# Editing a minibinder against a TetR/AcrR family regulator

The target was a bacterial TetR/AcrR family transcriptional regulator.

Target sequence: MATHPRFGTAKARQARPVEPGTTEPARQLLNRGQRRAQILAAAATSFARGGYAATSMDDVAAAAGITKLIVYRHFDSKAALYEAILHEVHGRLAEEFVKGLNLGDRRGVAVRALMTVARENPDGFRLLIVHAPREEAFAEYAEHFRDLMYTAAEHLVGETVPDAVLRAWATRTLVGYVADAVLAWLEVGDPERDDELIENATLGLHALYGTWSSGPDEPRE

Starting binder sequence: MKETLEKILEILENSDEFSEEDTEKITELLDDSDDPEVSAALIAMAPFSPDRKDVIIREIKKMLKKA

Co-folded model of the target and the binder:
């Protein structure tokens, strides 16, 4: 029931014929931004399903319900479109990471950030984490992103796993664990229970980390 | 940590674009930080989100108000 007919009908959204303003740059910018997001979403789904090489700009246009001319007004090439999807996903992850630092309990910031973005844009998330590393045109981007995640994770691990080889291994393993936990939940999880995934995956992350961190004993020879 | 965040904020507010030099300065500052969670998050976001600089600045300012 929450029916607040404040917006009236969906048709009213696009019938702003106009008056009052004569030329409305703000209205044009809003429509362009909405159209860009529409194209990015359709492209993410198309690329994730069919792959970069097999997906055409015609396929993206059809999936978005618009013409190819309109797609090209927003993106100069198929490569630019794919890259824009990766940038959007990375940017959203970055935002959620930093917002998580300002929460009262920072446990679970990494899992929460990934789960939030993965639920918001599951195909874009899969492109960044799974598909781009396997596409020659985007492998360098994906490698750089992955190296950033390893560097970030090493700050969390480094003081408690003093051996350099084990630390490098643990760092890569923890990044992979969080990514795979979220990917698996996208496949089998209930969106209304994402907080349960966040809590359980975070407990698992800390259990793995606690197993590998130095105790009073570990001299490594 | 407060001093490190203030230096990072100064870099961000005085730069119109994220340069490779700015990223290196921020990373070096974070290597000396005593808060590994803040370091990890700021490293993960900085080089790939030039259009989200305002979000980064806002969140750092929130952290400074709590300090």
């Amino acid at each position: 029931m929450a029916t607040h007919p404040r917006f009236g009908t969906a048709k009213a959204r696009q019938a702003r014929p106009v008056e009052p303003g004569t030329t409305e740059p703000a209205r044009q910018l809003l429509n362009r931004g909405q159209r860009r997001a529409q194209i990015l979403a359709a492209a993410a789904t198309s690329f994730a399903r069919g792959g970069y090489a097999a997906t055409s700009m015609d396929d993206v246009a059809a999936a978005a319900g618009i013409t190819k001319l309109i797609v090209y007004r927003h993106f100069d090439s198929k490569a630019a479109l794919y890259e824009a999807i990766l940038h959007e996903v990375h940017g959203r992850l970055a935002e959620e990471f930093v917002k998580g630092l300002n929460l009262g309990d920072r446990r679970g910031v990494a899992v929460r950030a990934l789960m939030t973005v993965a639920r918001e844009n599951p195909d874009g998330f899969r492109l960044l984490i799974v598909h781009a590393p396997r596409e020659e045109a985007f492998a360098e981007y994906a490698e750089h992103f992955r190296d950033l995640m390893y560097t970030a994770a090493e700050h969390l691990v480094g003081e408690t796993v003093p051996d350099a080889v084990l630390r490098a291994w643990a760092t890569r393993t923890l990044v992979g664990y969080v990514a795979d936990a979220v990917l698996a939940w996208l496949e089998v999880g209930d969106p209304e229970r994402d907080d349960e995934l966040i809590e359980n995956a975070t407990l698992g992350l800390h259990a793995l980390y606690g197993t590998w961190s130095s105790g009073p004993d570990e001299p490594r020879e | 940590m407060k001093e490190t965040l203030e230096k990072i904020l100064e870099i961000l507010e005085n730069s119109d674009e994220f340069s490779e030099e700015d990223t290196e300065k921020i990373t070096e500052l974070l290597d000396d930080s005593d808060d590994p969670e803040v370091s990890a998050a700021l490293i993960a976001m900085a080089p790939f989100s030039p259009d989200r600089k305002d979000v980064i600045i806002r969140e750092i300012k929130k952290m400074l108000k709590k300090a």

All structures, and every gain, loss or lack of change described here, were computed rather than measured.

1. The first candidate made the binder edits P36I, M45S and K62R. Pro36 had rested on target Leu156, Met45 had covered target Ala94 and Val98, and Lys62 had grazed target Asn102. Predicted binding was far weaker, and the starting design remained the incumbent. No reliable binding arrangement emerged; one possible cause was replacing methionine with a small polar serine over a nonpolar patch.

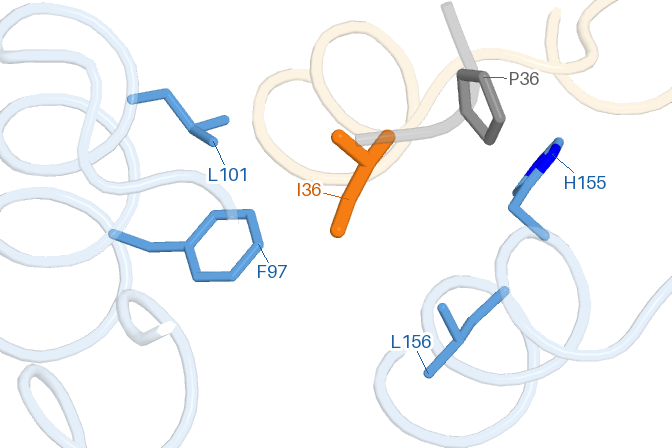
P36I near target Phe97, Leu101, His155 and Leu156, with the old side chain gray, the new one orange and target residues blue. The close-ups each come from a single predicted structure, whose polar contacts are dashed; the text goes by what most predictions agree on, which may be fewer bonds.

2. I43F and I56F replaced two isoleucines, the first lying against target Thr151, Ala152 and His155, the second without a steady partner. The candidate ranked about level with the incumbent and was not kept. Phe56 reached target Ala94, Glu95 and Val98, but Phe43 retained only Thr151, and binder Val38 and Ala44 lost target Leu101 and Met149, respectively. Gains and losses may have cancelled.

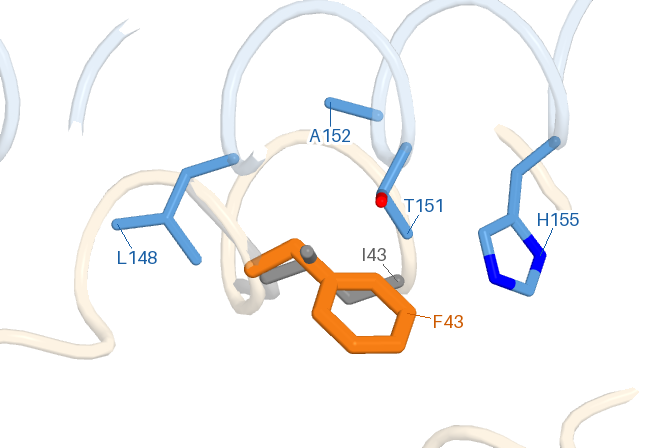
I43F beside target Leu148, Thr151, Ala152 and His155.

3. Next came D35Q, A44Y and R52N. Asp35 had formed a salt bridge with target Arg106, as had Arg52 with target Glu88 and Glu95, while Ala44 had touched target His90, Phe97 and Met149. The edits were predicted to weaken binding and were dropped. Tyr44 added target Ala94 and Asn52 hydrogen-bonded to target Glu95, but this probably could not repay the lost salt bridges.

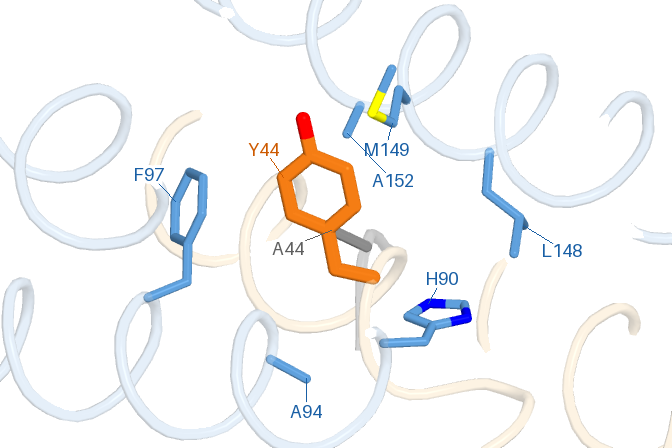
A44Y among target His90, Ala94, Phe97 and Met149.

4. S39N, A40M and A44M all lay in the binder's third helix. Ser39 had contacted target His155, Ala40 target Ala152 and Leu156, and Ala44 target His90, Phe97 and Met149. Predicted binding was far stronger, making this the incumbent. Asn39 stayed on His155, Met40 met target Ala110 and Ala152, and Met44 spread across target Phe97, Phe145, Leu148, Met149 and Ala152. Binder Glu37 and Val38 also gained target Val109 and Arg106, respectively. The flexible methionines plausibly filled hydrophobic space that alanine had left empty, although no edit was tested alone.

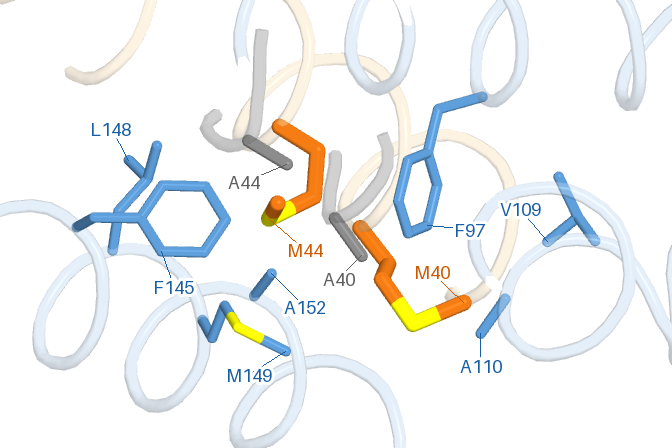
A44M and A40M with target Phe97, Ala110, Phe145, Leu148, Met149 and Ala152.

5. This candidate combined N39G, I43F and D51E. Asn39 had leaned on target His155, Ile43 had spanned target Leu148, Thr151, Ala152 and His155, and Asp51 had sat near the like-charged target Glu88. It ranked far lower and could not be placed with confidence. Glycine may have loosened the helix, and phenylalanine may have crowded the new methionines.

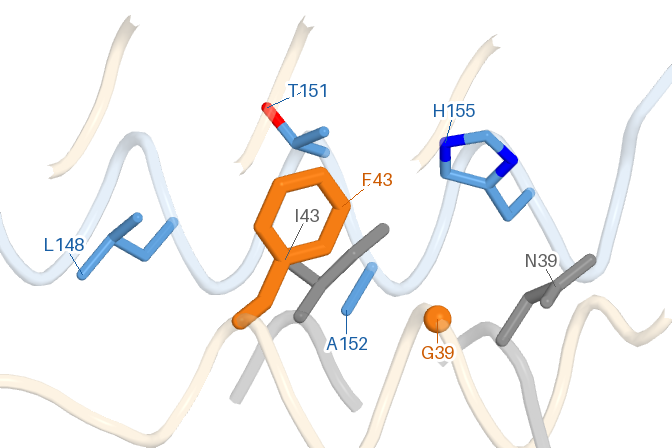
I43F and N39G beside target Leu148, Thr151, Ala152 and His155.

6. A41W, I43L and E59I followed. Ala41 had nestled against target Phe97 and Leu101, and Ile43 against the patch around target Ala152. Glu59 had lain along target Val98 and Lys99, hydrogen-bonding to Asn102. The set was predicted to weaken binding greatly. With no dependable complex to inspect, an oversized tryptophan and the removal of glutamate's polar group were only suspects.

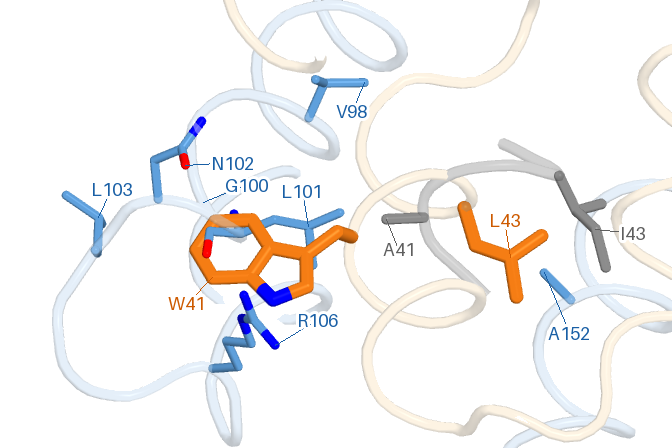
I43L and A41W, overlaid on the earlier pose, near target Val98, Leu101 and Ala152.

7. R52F and I56L altered the binder's fourth helix, where Arg52 had paired with target Glu88 and Glu95 and Ile56 had just brushed target Val98. Predicted binding was much weaker. The binder's position became uncertain, perhaps because phenylalanine offered those two acidic residues no complementary charge.

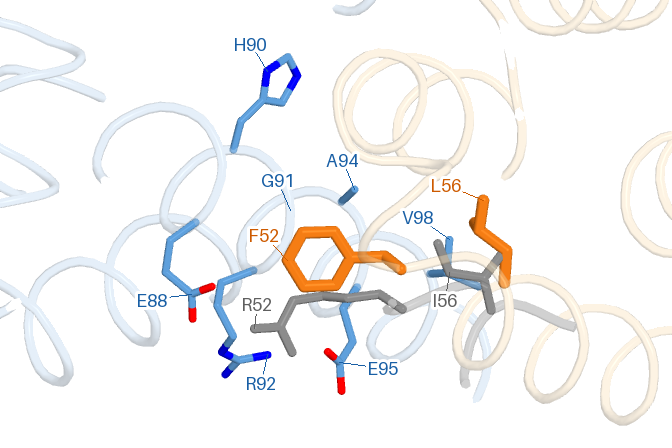
R52F and I56L, overlaid on the earlier pose, near target Glu88, Glu95 and Val98.

8. L30V and D35E changed a leucine that had skimmed target His155 and the loop aspartate paired with target Arg106. The candidate ranked higher and became the incumbent. Val30 remained peripheral, Glu35 kept the salt bridge, and binder Met40 gained target Phe97. The longer acid may have let the neighbouring helix settle better, but the contacts did not reveal which edit mattered.

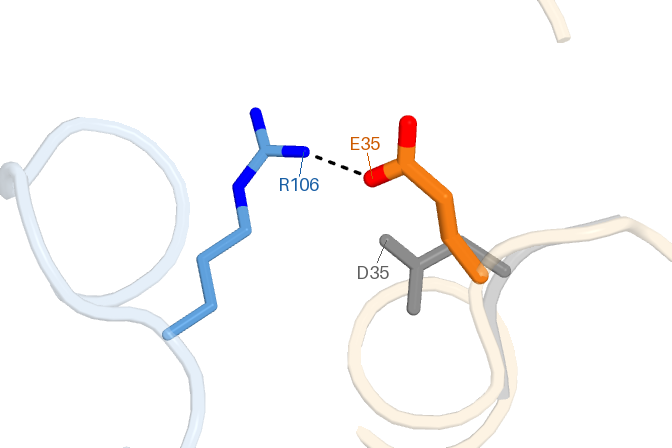
D35E beside target Arg106.

9. P47T and E59Y replaced a loop proline lying on target His90 and Leu148 and the glutamate hydrogen-bonded to target Asn102. The pair ranked far below the incumbent. No trustworthy complex resulted. Threonine may have relaxed a loop that proline held in shape, or tyrosine may have fitted poorly beside Asn102.

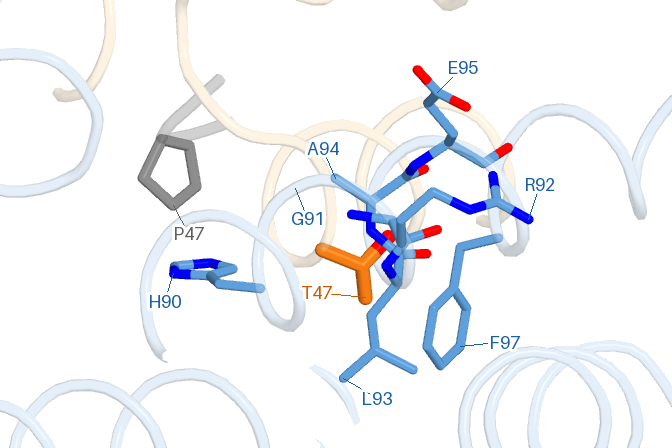
P47T, overlaid on the earlier pose, near target His90, Ala94 and Phe97.

10. P36K was paired with I56F. Pro36 had sat on target Leu156, while Ile56 had hardly reached target Val98. These edits were predicted to strengthen binding, and both were carried forward. Lys36 kept Leu156 and added a hydrogen bond to target Tyr209, while Phe56 covered target Ala94, Glu95 and Val98; binder Pro47 lost target His90. Either larger side chain could have helped by extending the interface. If Phe56 did, I43F may have masked its benefit in candidate 2.

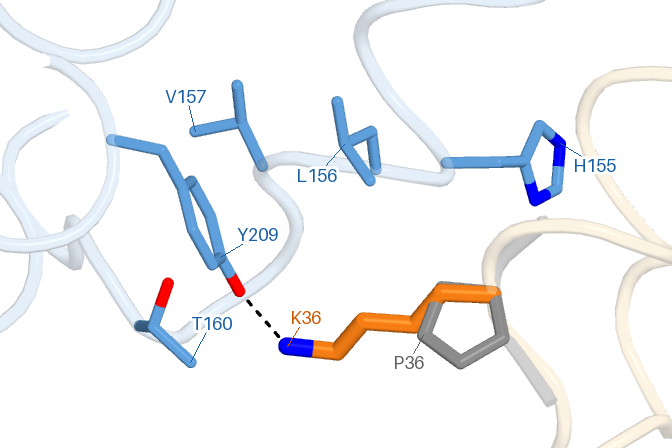
P36K with target His155, Leu156 and Tyr209.

11. I43K and M63E put charges where Ile43 had met target Thr151, Ala152 and His155 and Met63 had met target Leu101. Predicted binding was far weaker. Lys43 kept the same neighbours, and Glu63 traded Leu101 for a backbone hydrogen bond to target Asn102 and a salt bridge with target Arg106. Binder Met44 lost target Phe145. Stripping water from the new charges and losing hydrophobic contact probably outweighed the polar gains.

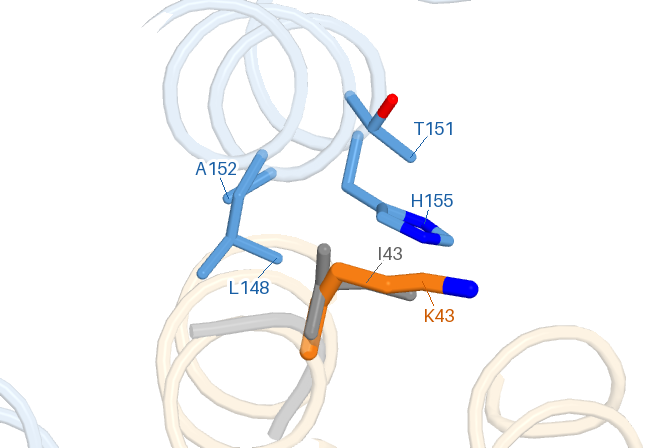
I43K against target Leu148, Thr151, Ala152 and His155.

12. The next edits were E37L, N39G and K62E. Glu37 had lain against target Arg106, Arg107 and Val109, Asn39 against target His155, and Lys62 against target Asn102. This candidate ranked much lower. The binder shifted: Leu37 met target Leu156, Gly39 had no steady partner, and Glu62 scarcely reached Asn102. Binder Glu35 lost its salt bridge, and Lys36 and Val38 lost target Leu156 and Leu101, respectively. Removing an acid beside two arginines may have helped unseat this end of the helix.

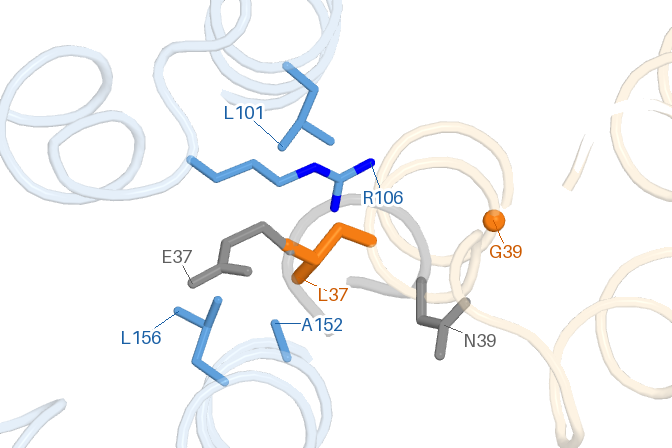
E37L and N39G, with the old binder overlaid on the new pose, near target Leu101, Arg106 and Leu156.

13. V38L, M44S and K62E came together. Val38 had touched target Leu101 and Arg106, Met44 had occupied the hydrophobic patch around target Phe97 and Phe145, and Lys62 had contacted target Asn102. The combination was predicted to weaken binding sharply. It gave no convincing placement. Serine seemed unlikely to fill methionine's space, though the other edits could also have contributed.

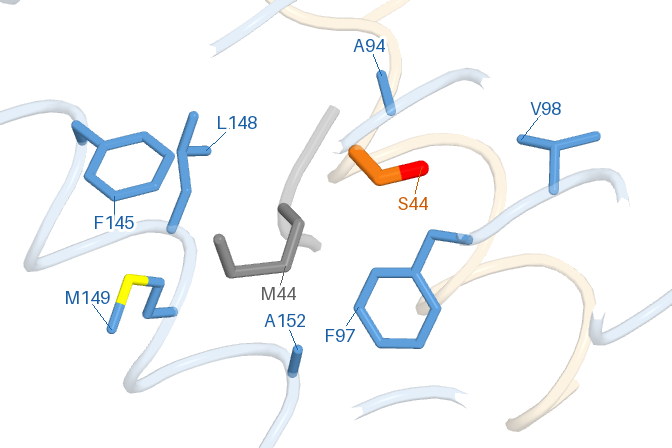
M44S among target Phe97, Phe145, Leu148 and Met149.

14. E37L, I43F and K62E replaced residues facing, respectively, the target's Arg106 region, its Ala152 patch and its Asn102. Predicted binding was much weaker than the incumbent's. The complex was too uncertain for contacts to explain why, although lost charge complementarity and added bulk were both plausible.

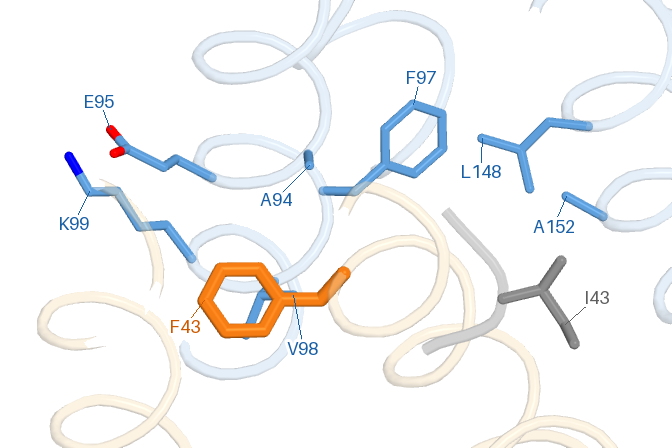
I43F, overlaid on the earlier pose, with target Phe97, Val98, Leu148 and Ala152.

15. I43F and K62E were then tried as a pair, replacing the isoleucine on target Thr151, Ala152 and His155 and the lysine on target Asn102. The candidate ranked far lower, again without a reliable position on the target. Keeping binder Glu37 was therefore not enough to rescue these two edits.

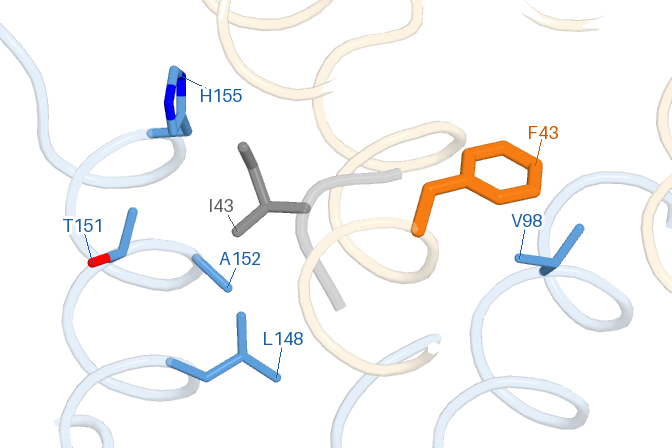
I43F, overlaid on the earlier pose, beside target Thr151, Ala152 and His155.

16. V38L and K62E changed the valine against target Leu101 and Arg106 and the lysine against target Asn102. Predicted binding was far weaker, so the incumbent stood. Glu62 still touched Asn102, but Leu38 only grazed Leu101, and binder Glu35 lost its bridge to Arg106. Leucine may have displaced the adjoining loop. Every candidate carrying K62E ranked far lower, which also cast suspicion on that charge reversal, although it was never isolated.

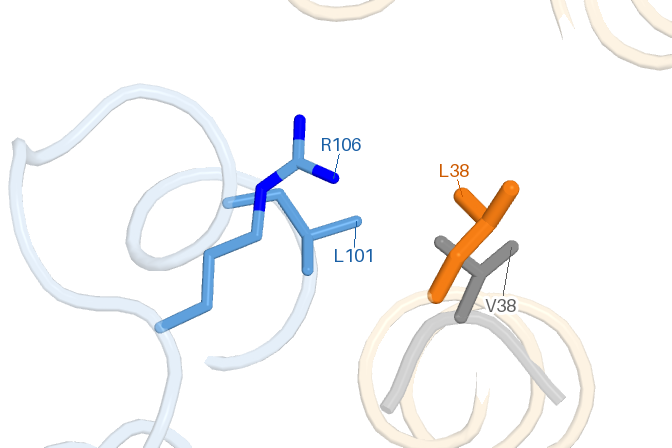
V38L beside target Leu101 and Arg106.

The best design overall was candidate 10, which carried L30V, D35E, P36K, S39N, A40M, A44M and I56F. It ranked far higher than the start, with a confidently predicted interface.

Final binder sequence: MKETLEKILEILENSDEFSEEDTEKITELVDDSDEKEVNMALIMMAPFSPDRKDVFIREIKKMLKKA

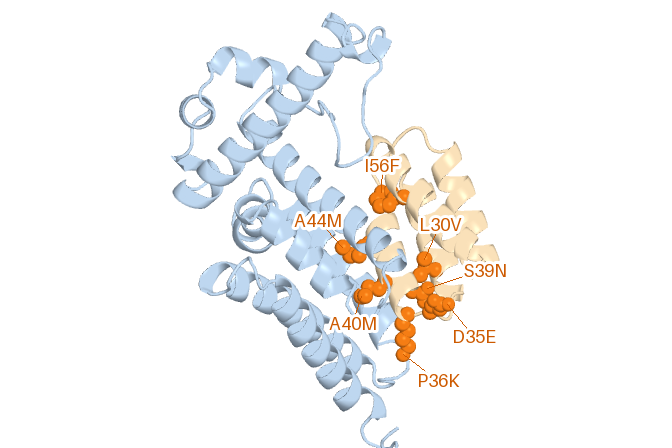
The final complex, with the target pale blue, the binder pale orange and side chains that differ from the start as orange spheres.

Against this target, the predictions favored a hydrophobic centre on the binder's third helix. Methionines at 40 and 44 covered the surface around target Phe97 and Ala152, flanked by small Ala41 and nonpolar Val38, Ile43 and Met45. On the fourth helix, Phe56 and Met63 extended that cover to target Val98 and Leu101.

Around the rim, they favored complementary polar side chains: acids at binder 35 and 37 near target Arg106, Arg52 facing target Glu88 and Glu95, and hydrogen bonds from Lys36 to target Tyr209 and from Glu59 to target Asn102.

They disfavored combinations that put serine at binder 44 or 45, glycine at 39, extra bulk at 38 or 41, charge at 43 and 63, or glutamate at 62, as well as those that removed Pro47 or the rim's charge pairs. No candidate that replaced Ile43 ranked higher. Because edits always came in groups, each of these single-position preferences remained an inference.